# Substitutions in an antibody Fv against a bacteriocin immunity protein

The target was a bacteriocin immunity protein from Companilactobacillus.

Target sequence: MKYNKETADKILKLTNECLDDPEISSDEKLNSLLGELNQKVKYQKRFKNSTGLRKQVGKYVRKHGFQMPQKLSDLLEALSEANANSGSKRNWLSGFQN

Starting Fv, numbered sequentially along each chain: VH: QVQLQESGPGLVQPSQSLSITCTVSGFSHTDRRVHWVRQSPGKGLEWLGVIKSSGSTSYNAAFISRLSISKDNSKSQVFFKMNSLQTNDTAIYFCVRMLYGAGYQHYWGQGTLVTVSA VL: DVLMTQTPLSLPVSLGDQASISCRSSQTVLSKYGNNFLEWYLQKPGQSPKLLIYKGSNRASGVPDRFSGSGSGTDFTLKISRVEAADLGVYYCFQDLQIPLTFGGGTKLEIK

Nothing here was measured; both the structures and the outcomes came from a prediction model.

## The heavy-chain loops and neighbouring light-chain positions

The first mutant combined heavy K52R, S53P and S54R with light Y54G, and it was far less likely to bind than the starting design, by the model. Heavy S53 in CDR-H2 had hydrogen-bonded to target D20 through both backbone and side chain, while the other three residues had only grazed the target. Proline has neither an amide hydrogen nor a hydroxyl, making it a plausible culprit, but there was no reliable pose to check. The starting design remained the current lead.

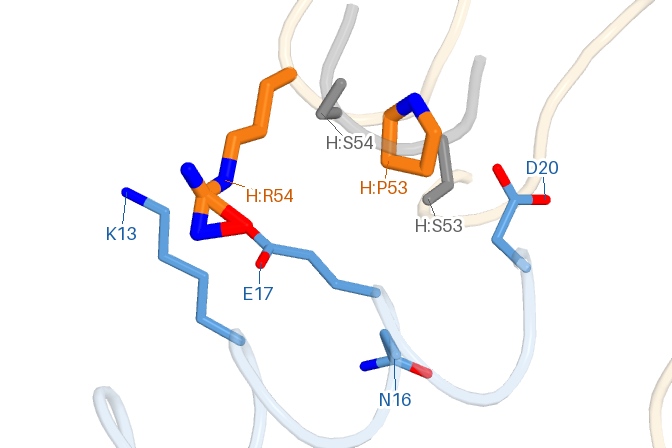
Heavy S53P and S54R near target N16, E17 and D20, with old side chains in gray, new ones in orange and target residues in blue. The close-ups each come from a single predicted structure, whose polar contacts are dashed; the text follows the consensus of the predictions, so the two can differ.

With heavy R33M, Y100I and A102K plus light L97N, computed binding went down sharply. Heavy R33 in CDR-H1 had held target D20 with a salt bridge and hydrogen bonds, and heavy Y100 in CDR-H3 had rested on target P22, S25 and S26. Methionine cannot form that salt bridge and isoleucine lacks a flat ring, so either may have mattered. The model could not place this mutant confidently.

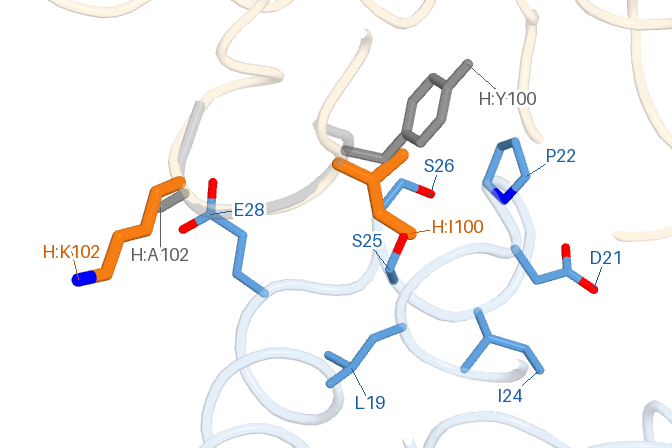
Heavy Y100I and A102K laid onto the earlier pose, near target P22, S25, S26 and E28.

Light N35S, in CDR-L1, gave a poorer predicted binder. Both asparagine and serine hydrogen-bonded to target E23, so the contacts did not explain the loss.

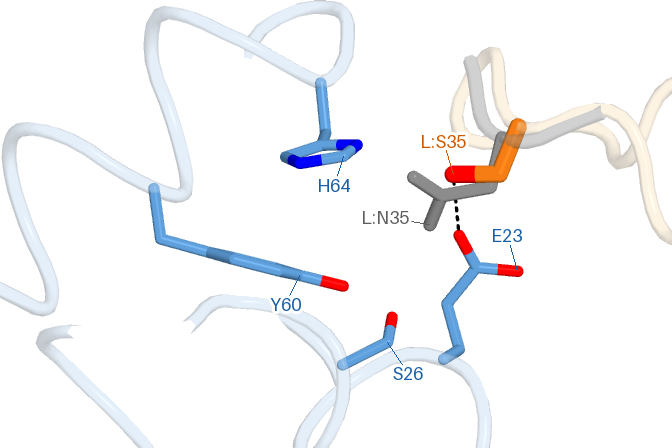
Light N35S with target E23, S26, Y60 and H64.

A mutant carrying heavy Y100K, G101H and A102Y with light K55Y underperformed badly in silico. It replaced two side chains that had met target S26: the heavy Y100 ring and light K55, a hydrogen-bonding partner in CDR-L2. It also added bulk where small CDR-H3 residues had skimmed target S25, E28 and N31. Without a dependable pose, lost contacts and crowding were both possible causes.

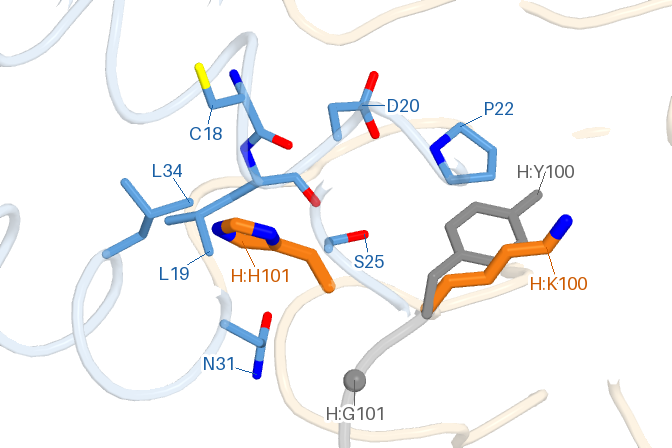
Heavy G101H and Y100K laid onto the earlier pose, near target P22, S25 and N31.

Heavy G101A alone lowered computed binding. The glycine had only brushed target S25 and N31, whereas alanine packed against N31. The added contact did not pay off, perhaps because the loop needed glycine's small size or backbone freedom.

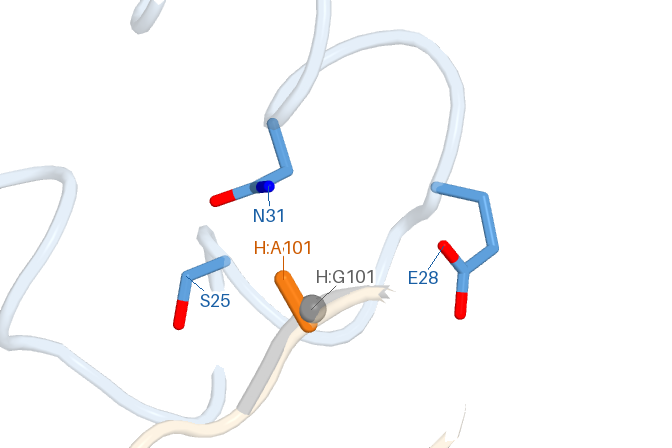
Heavy G101A beside target S25, E28 and N31.

Heavy R32L, in CDR-H1, made the Fv less likely to bind, by the model. Arginine had lain against target L19 and D20, but leucine found no lasting contact. The grip on target D20 also rearranged: heavy K52 and S54 gained contacts, while heavy R33 lost a backbone hydrogen bond and heavy S53 its packing. A long, positive side chain probably suited this acidic patch better.

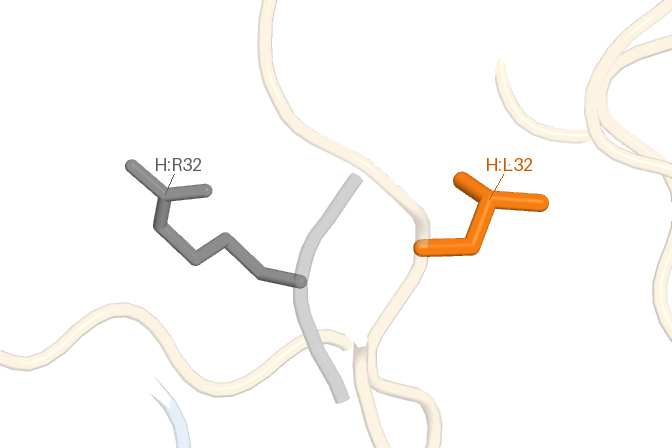
Heavy R32L, with the old binder laid onto the new pose.

Combining heavy R32Y and G103P with light K32S and Y33L produced a poorer predicted binder. Light Y33 had packed against target E23, H64, Q67 and P69, and leucine kept only E23 and Q67. Neither new heavy-chain residue made steady contact. The pose shifted, with heavy R33 trading its hydrogen bonds to target D20 for bonds to target N31 and the L19 backbone. No single substitution could be blamed.

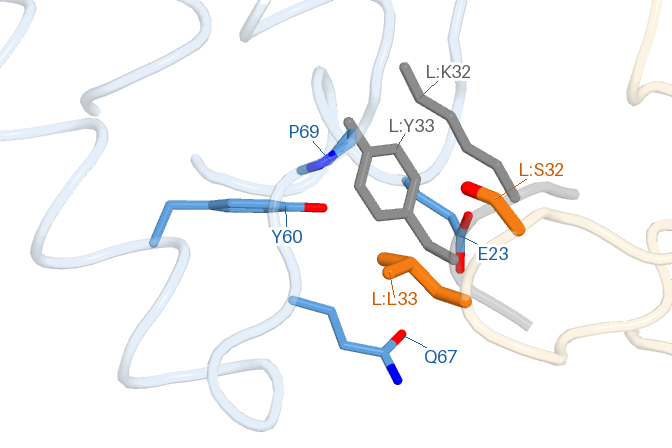
Light Y33L and K32S near target E23, Q67 and P69, with the old binder laid onto the new pose.

## CDR-H3 and CDR-L3

Heavy G101R, G103A and Y104V together with light S31A sent computed binding far down. Heavy Y104 had leaned on target S26, and light S31 had hydrogen-bonded to target E23 through a hydroxyl that alanine lacks. Replacing two loop glycines may also have strained CDR-H3, though no trustworthy complex emerged to show it.

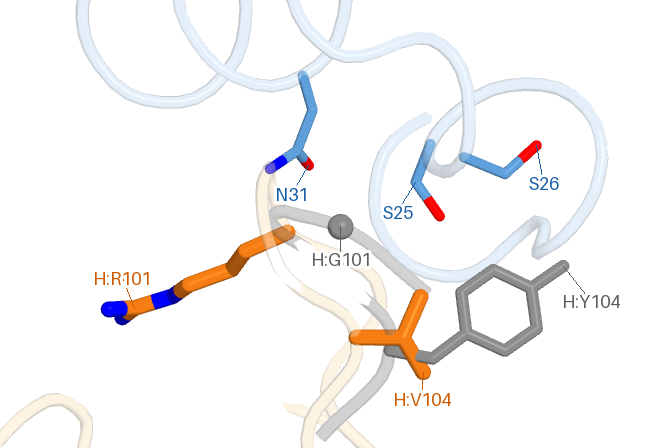
Heavy G101R and Y104V with target S25, S26 and N31.

Heavy Y100L on its own was a far poorer predicted binder. Tyrosine had covered target P22, S25 and S26, with a main-chain hydrogen bond to the S26 backbone. With leucine, the model could not settle on a pose. Hydrophobicity alone appeared insufficient, possibly because a flat aromatic face fits against proline better than a branched chain does.

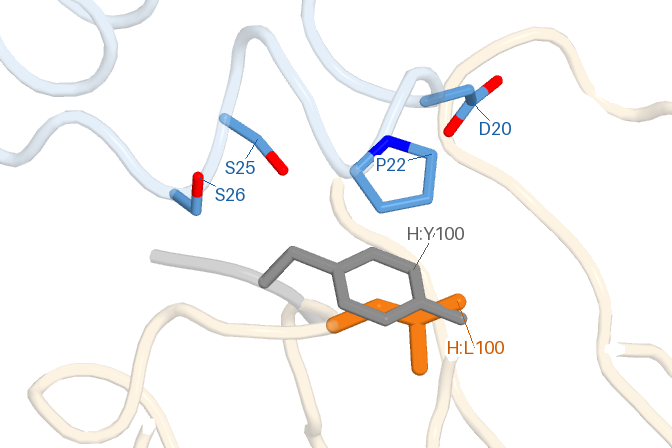
Heavy Y100L with target D20, P22, S25 and S26.

Light L97V, in CDR-L3, outperformed the starting design in silico and became the current lead. Neither leucine nor valine touched the target consistently, but light Y33 gained packing against target M68. The effect was presumably indirect, perhaps through a small adjustment of neighbouring CDR-L1.

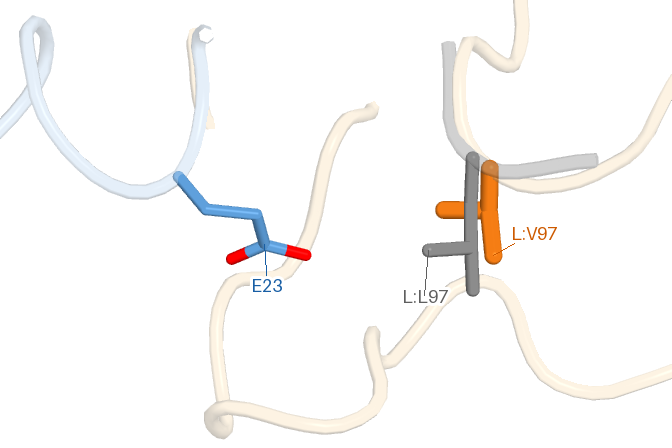
Light L97V with target E23.

## CDR-L1 and the heavy-chain loops

Adding heavy S54E and A102F and light Y33F and G56A to the current lead raised computed binding, and all four were carried forward. Light F33 kept the tyrosine's packing against target E23, Q67, M68 and P69 and its backbone hydrogen bond to H64, suggesting that the hydroxyl was dispensable. Heavy A102 had packed against target E28, whereas phenylalanine hydrogen-bonded to it through the backbone. Heavy position 54 touched target E17 before and after, and light position 56 had no steady contact either way. Heavy Y100 also gained packing against target S26 relative to the previous lead. The credit belonged to the group, since none of the four was tested alone.

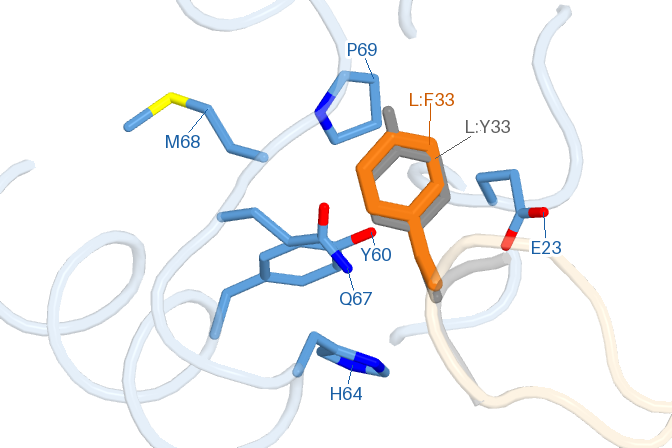
Light Y33F among target E23, H64, Q67, M68 and P69.

Light F33T left the Fv far less likely to bind than this new lead, by the model. Threonine hydrogen-bonded to target E23 and touched H64, but gave up the ring's contacts with Q67, M68 and P69. Light K32 also lost its backbone bond to target Q67, and heavy Y100 its packing against target S25 and S26. The new polar contact apparently could not replace the ring's broad coverage.

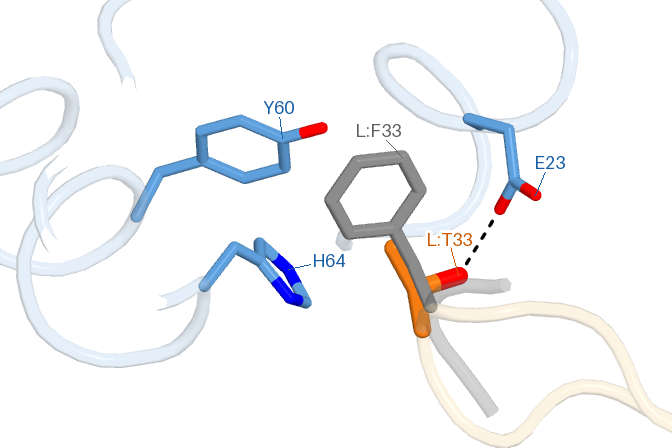
Light F33T near target E23, Y60 and H64, with the old binder laid onto the new pose.

Heavy R32F, S53D and Y100E with light F37D underperformed the current lead by a wide margin in silico. Heavy S53 had bonded to target D20, heavy Y100 had covered target P22, and light F37 had rested on target P22 and E23. Putting carboxylates at all three positions probably repelled this acidic stretch as well as removing ring contacts, although the pose was too uncertain to tell.

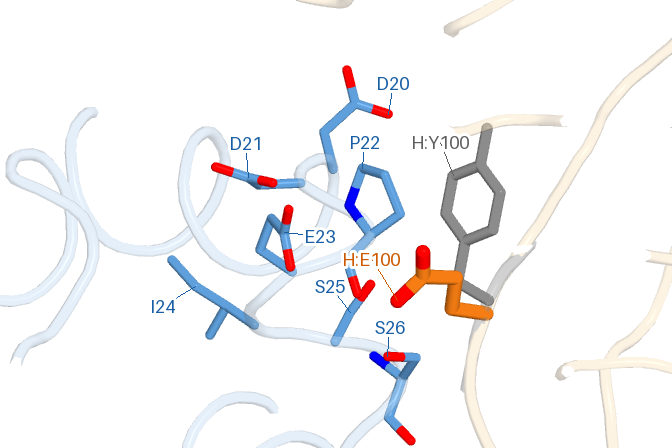
Heavy Y100E laid onto the earlier pose, along target D20 to S26.

After heavy G101L and F102S were combined with light S31G and F33V, computed binding fell steeply. The mutant lacked the light S31 hydroxyl that had bonded to target E23 and the light F33 ring that had reached target Q67 to P69. It also put bulk at heavy position 101, where even alanine had been unfavorable. Any of these could have contributed, and no convincing pose was found.

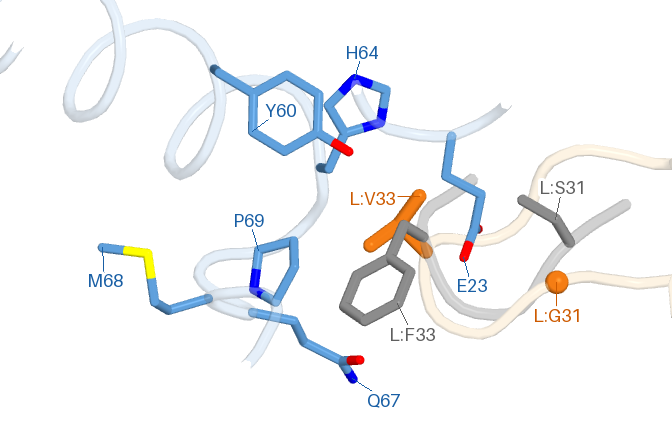
Light F33V and S31G with target E23, H64, Q67, M68 and P69.

## Individual side chains in CDR-H3, CDR-L1 and CDR-H1

Heavy Y100E by itself made a much poorer predicted binder. Glutamate kept none of the tyrosine's contacts with target P22, S25 and S26. Heavy R33 and L99 picked up some of that packing, but heavy R33 lost its salt bridge to target D20 and heavy R32 its hydrogen bond to target N16. Since neutral leucine had also fared badly here, the missing ring was a likelier common cause than charge.

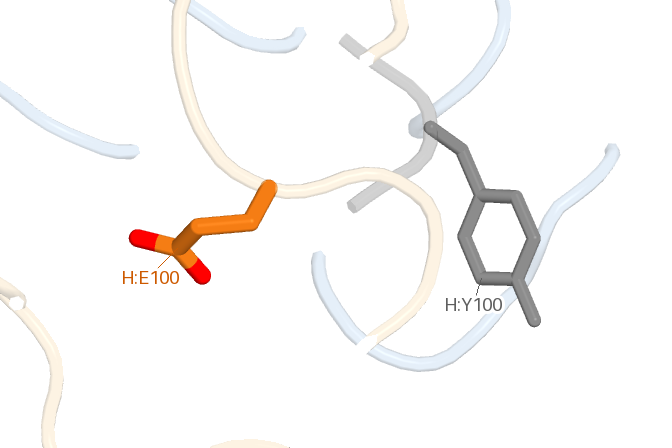
Heavy Y100E, with the old binder laid onto the new pose.

Light F33N greatly underperformed the current lead in silico. Asparagine kept the backbone bond to target H64, packed against E23 and H64, and added a hydrogen bond to target Y60. Like threonine, it no longer covered target Q67, M68 and P69.

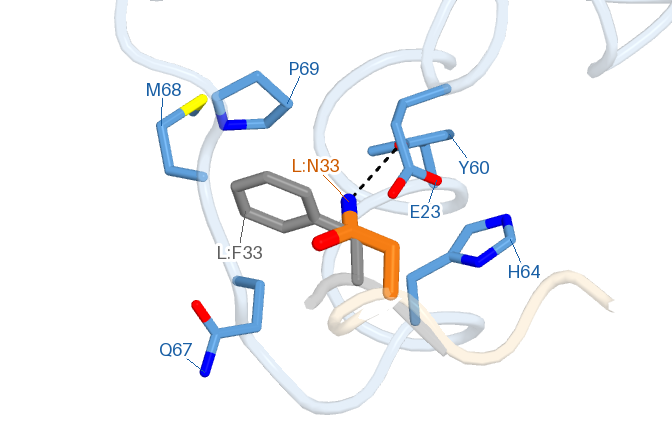
Light F33N with target E23, Y60, H64 and Q67 to P69.

With light F33S, the Fv was much less likely to bind, by the model. Serine hydrogen-bonded to target E23 and kept the backbone bond to H64, but the packing against target Q67 to P69 was gone. Light K32 lost its bond to target Q67, light K55 and heavy Y100 lost contacts with target S26, and heavy E54 came close to the like-charged target D20. Together, the three polar replacements suggested that ring packing mattered more here than extra hydrogen bonds.

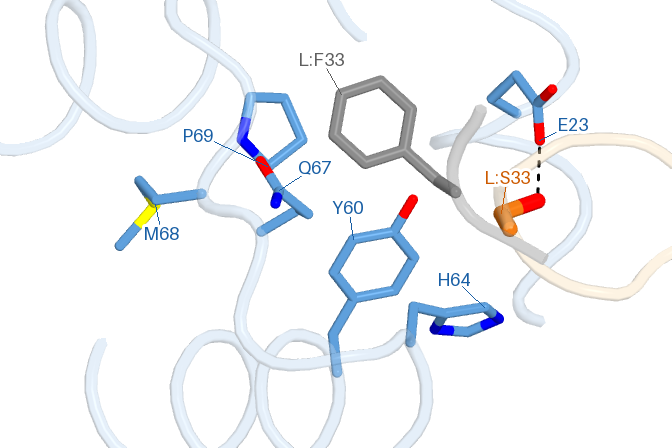
Light F33S with target E23, Y60, H64 and Q67 to P69.

Heavy R32F brought computed binding down. Phenylalanine preserved the packing against target L19 and D20 but lost the hydrogen bond that arginine made to target N16 in the current lead. Taken with the leucine result, this pointed to a role for arginine's charged, polar tip.

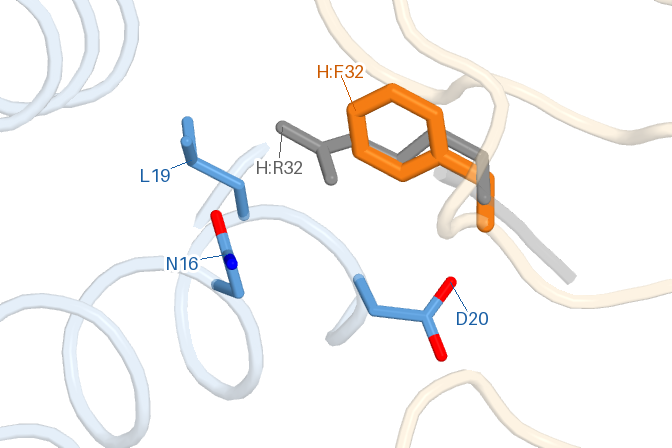
Heavy R32F beside target N16, L19 and D20.

## The interface as a whole

The best design overall carried heavy S54E and A102F with light Y33F, G56A and L97V. It was a far better predicted binder than the start, although its modelled interface was only moderately confident.

Final Fv: VH: QVQLQESGPGLVQPSQSLSITCTVSGFSHTDRRVHWVRQSPGKGLEWLGVIKSEGSTSYNAAFISRLSISKDNSKSQVFFKMNSLQTNDTAIYFCVRMLYGFGYQHYWGQGTLVTVSA VL: DVLMTQTPLSLPVSLGDQASISCRSSQTVLSKFGNNFLEWYLQKPGQSPKLLIYKASNRASGVPDRFSGSGSGTDFTLKISRVEAADLGVYYCFQDVQIPLTFGGGTKLEIK

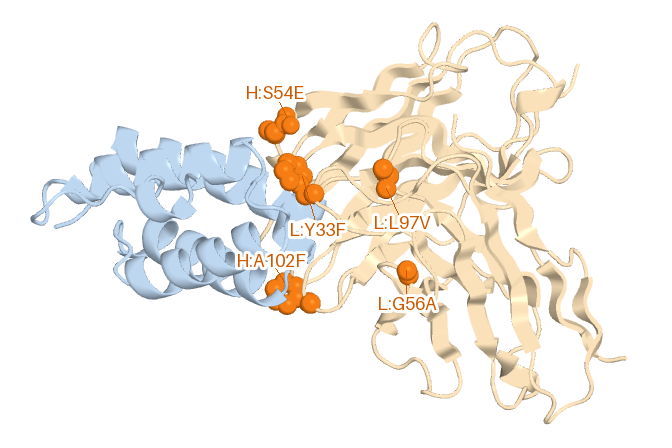
The final complex, with the target in pale blue, the binder in pale orange and the side chains that differ from the start as orange spheres.

The predictions favored aromatic rings at two positions: tyrosine at heavy 100, over target P22, S25 and S26, and phenylalanine or tyrosine at light 33, against target E23 and Q67 to P69. Around the target's acidic residues, they favored positive charges and hydrogen-bond donors, with heavy R32, R33 and S53 at target D20 and light S31 and N35 at target E23. Of those five, only heavy R32 and light N35 were tested singly. Light F37, light K55 and heavy Y104 added contacts along the same stretch but were changed only in combinations.

The model also preferred glycine to alanine at heavy 101, and valine to leucine at light 97, which made no steady contact. It disfavored small polar residues at light 33, leucine or glutamate at heavy 100, and hydrophobic replacements for heavy R32. Combinations that removed the donors to target D20 or E23 also fared poorly, whereas both predicted gains left the two rings and those donors in place.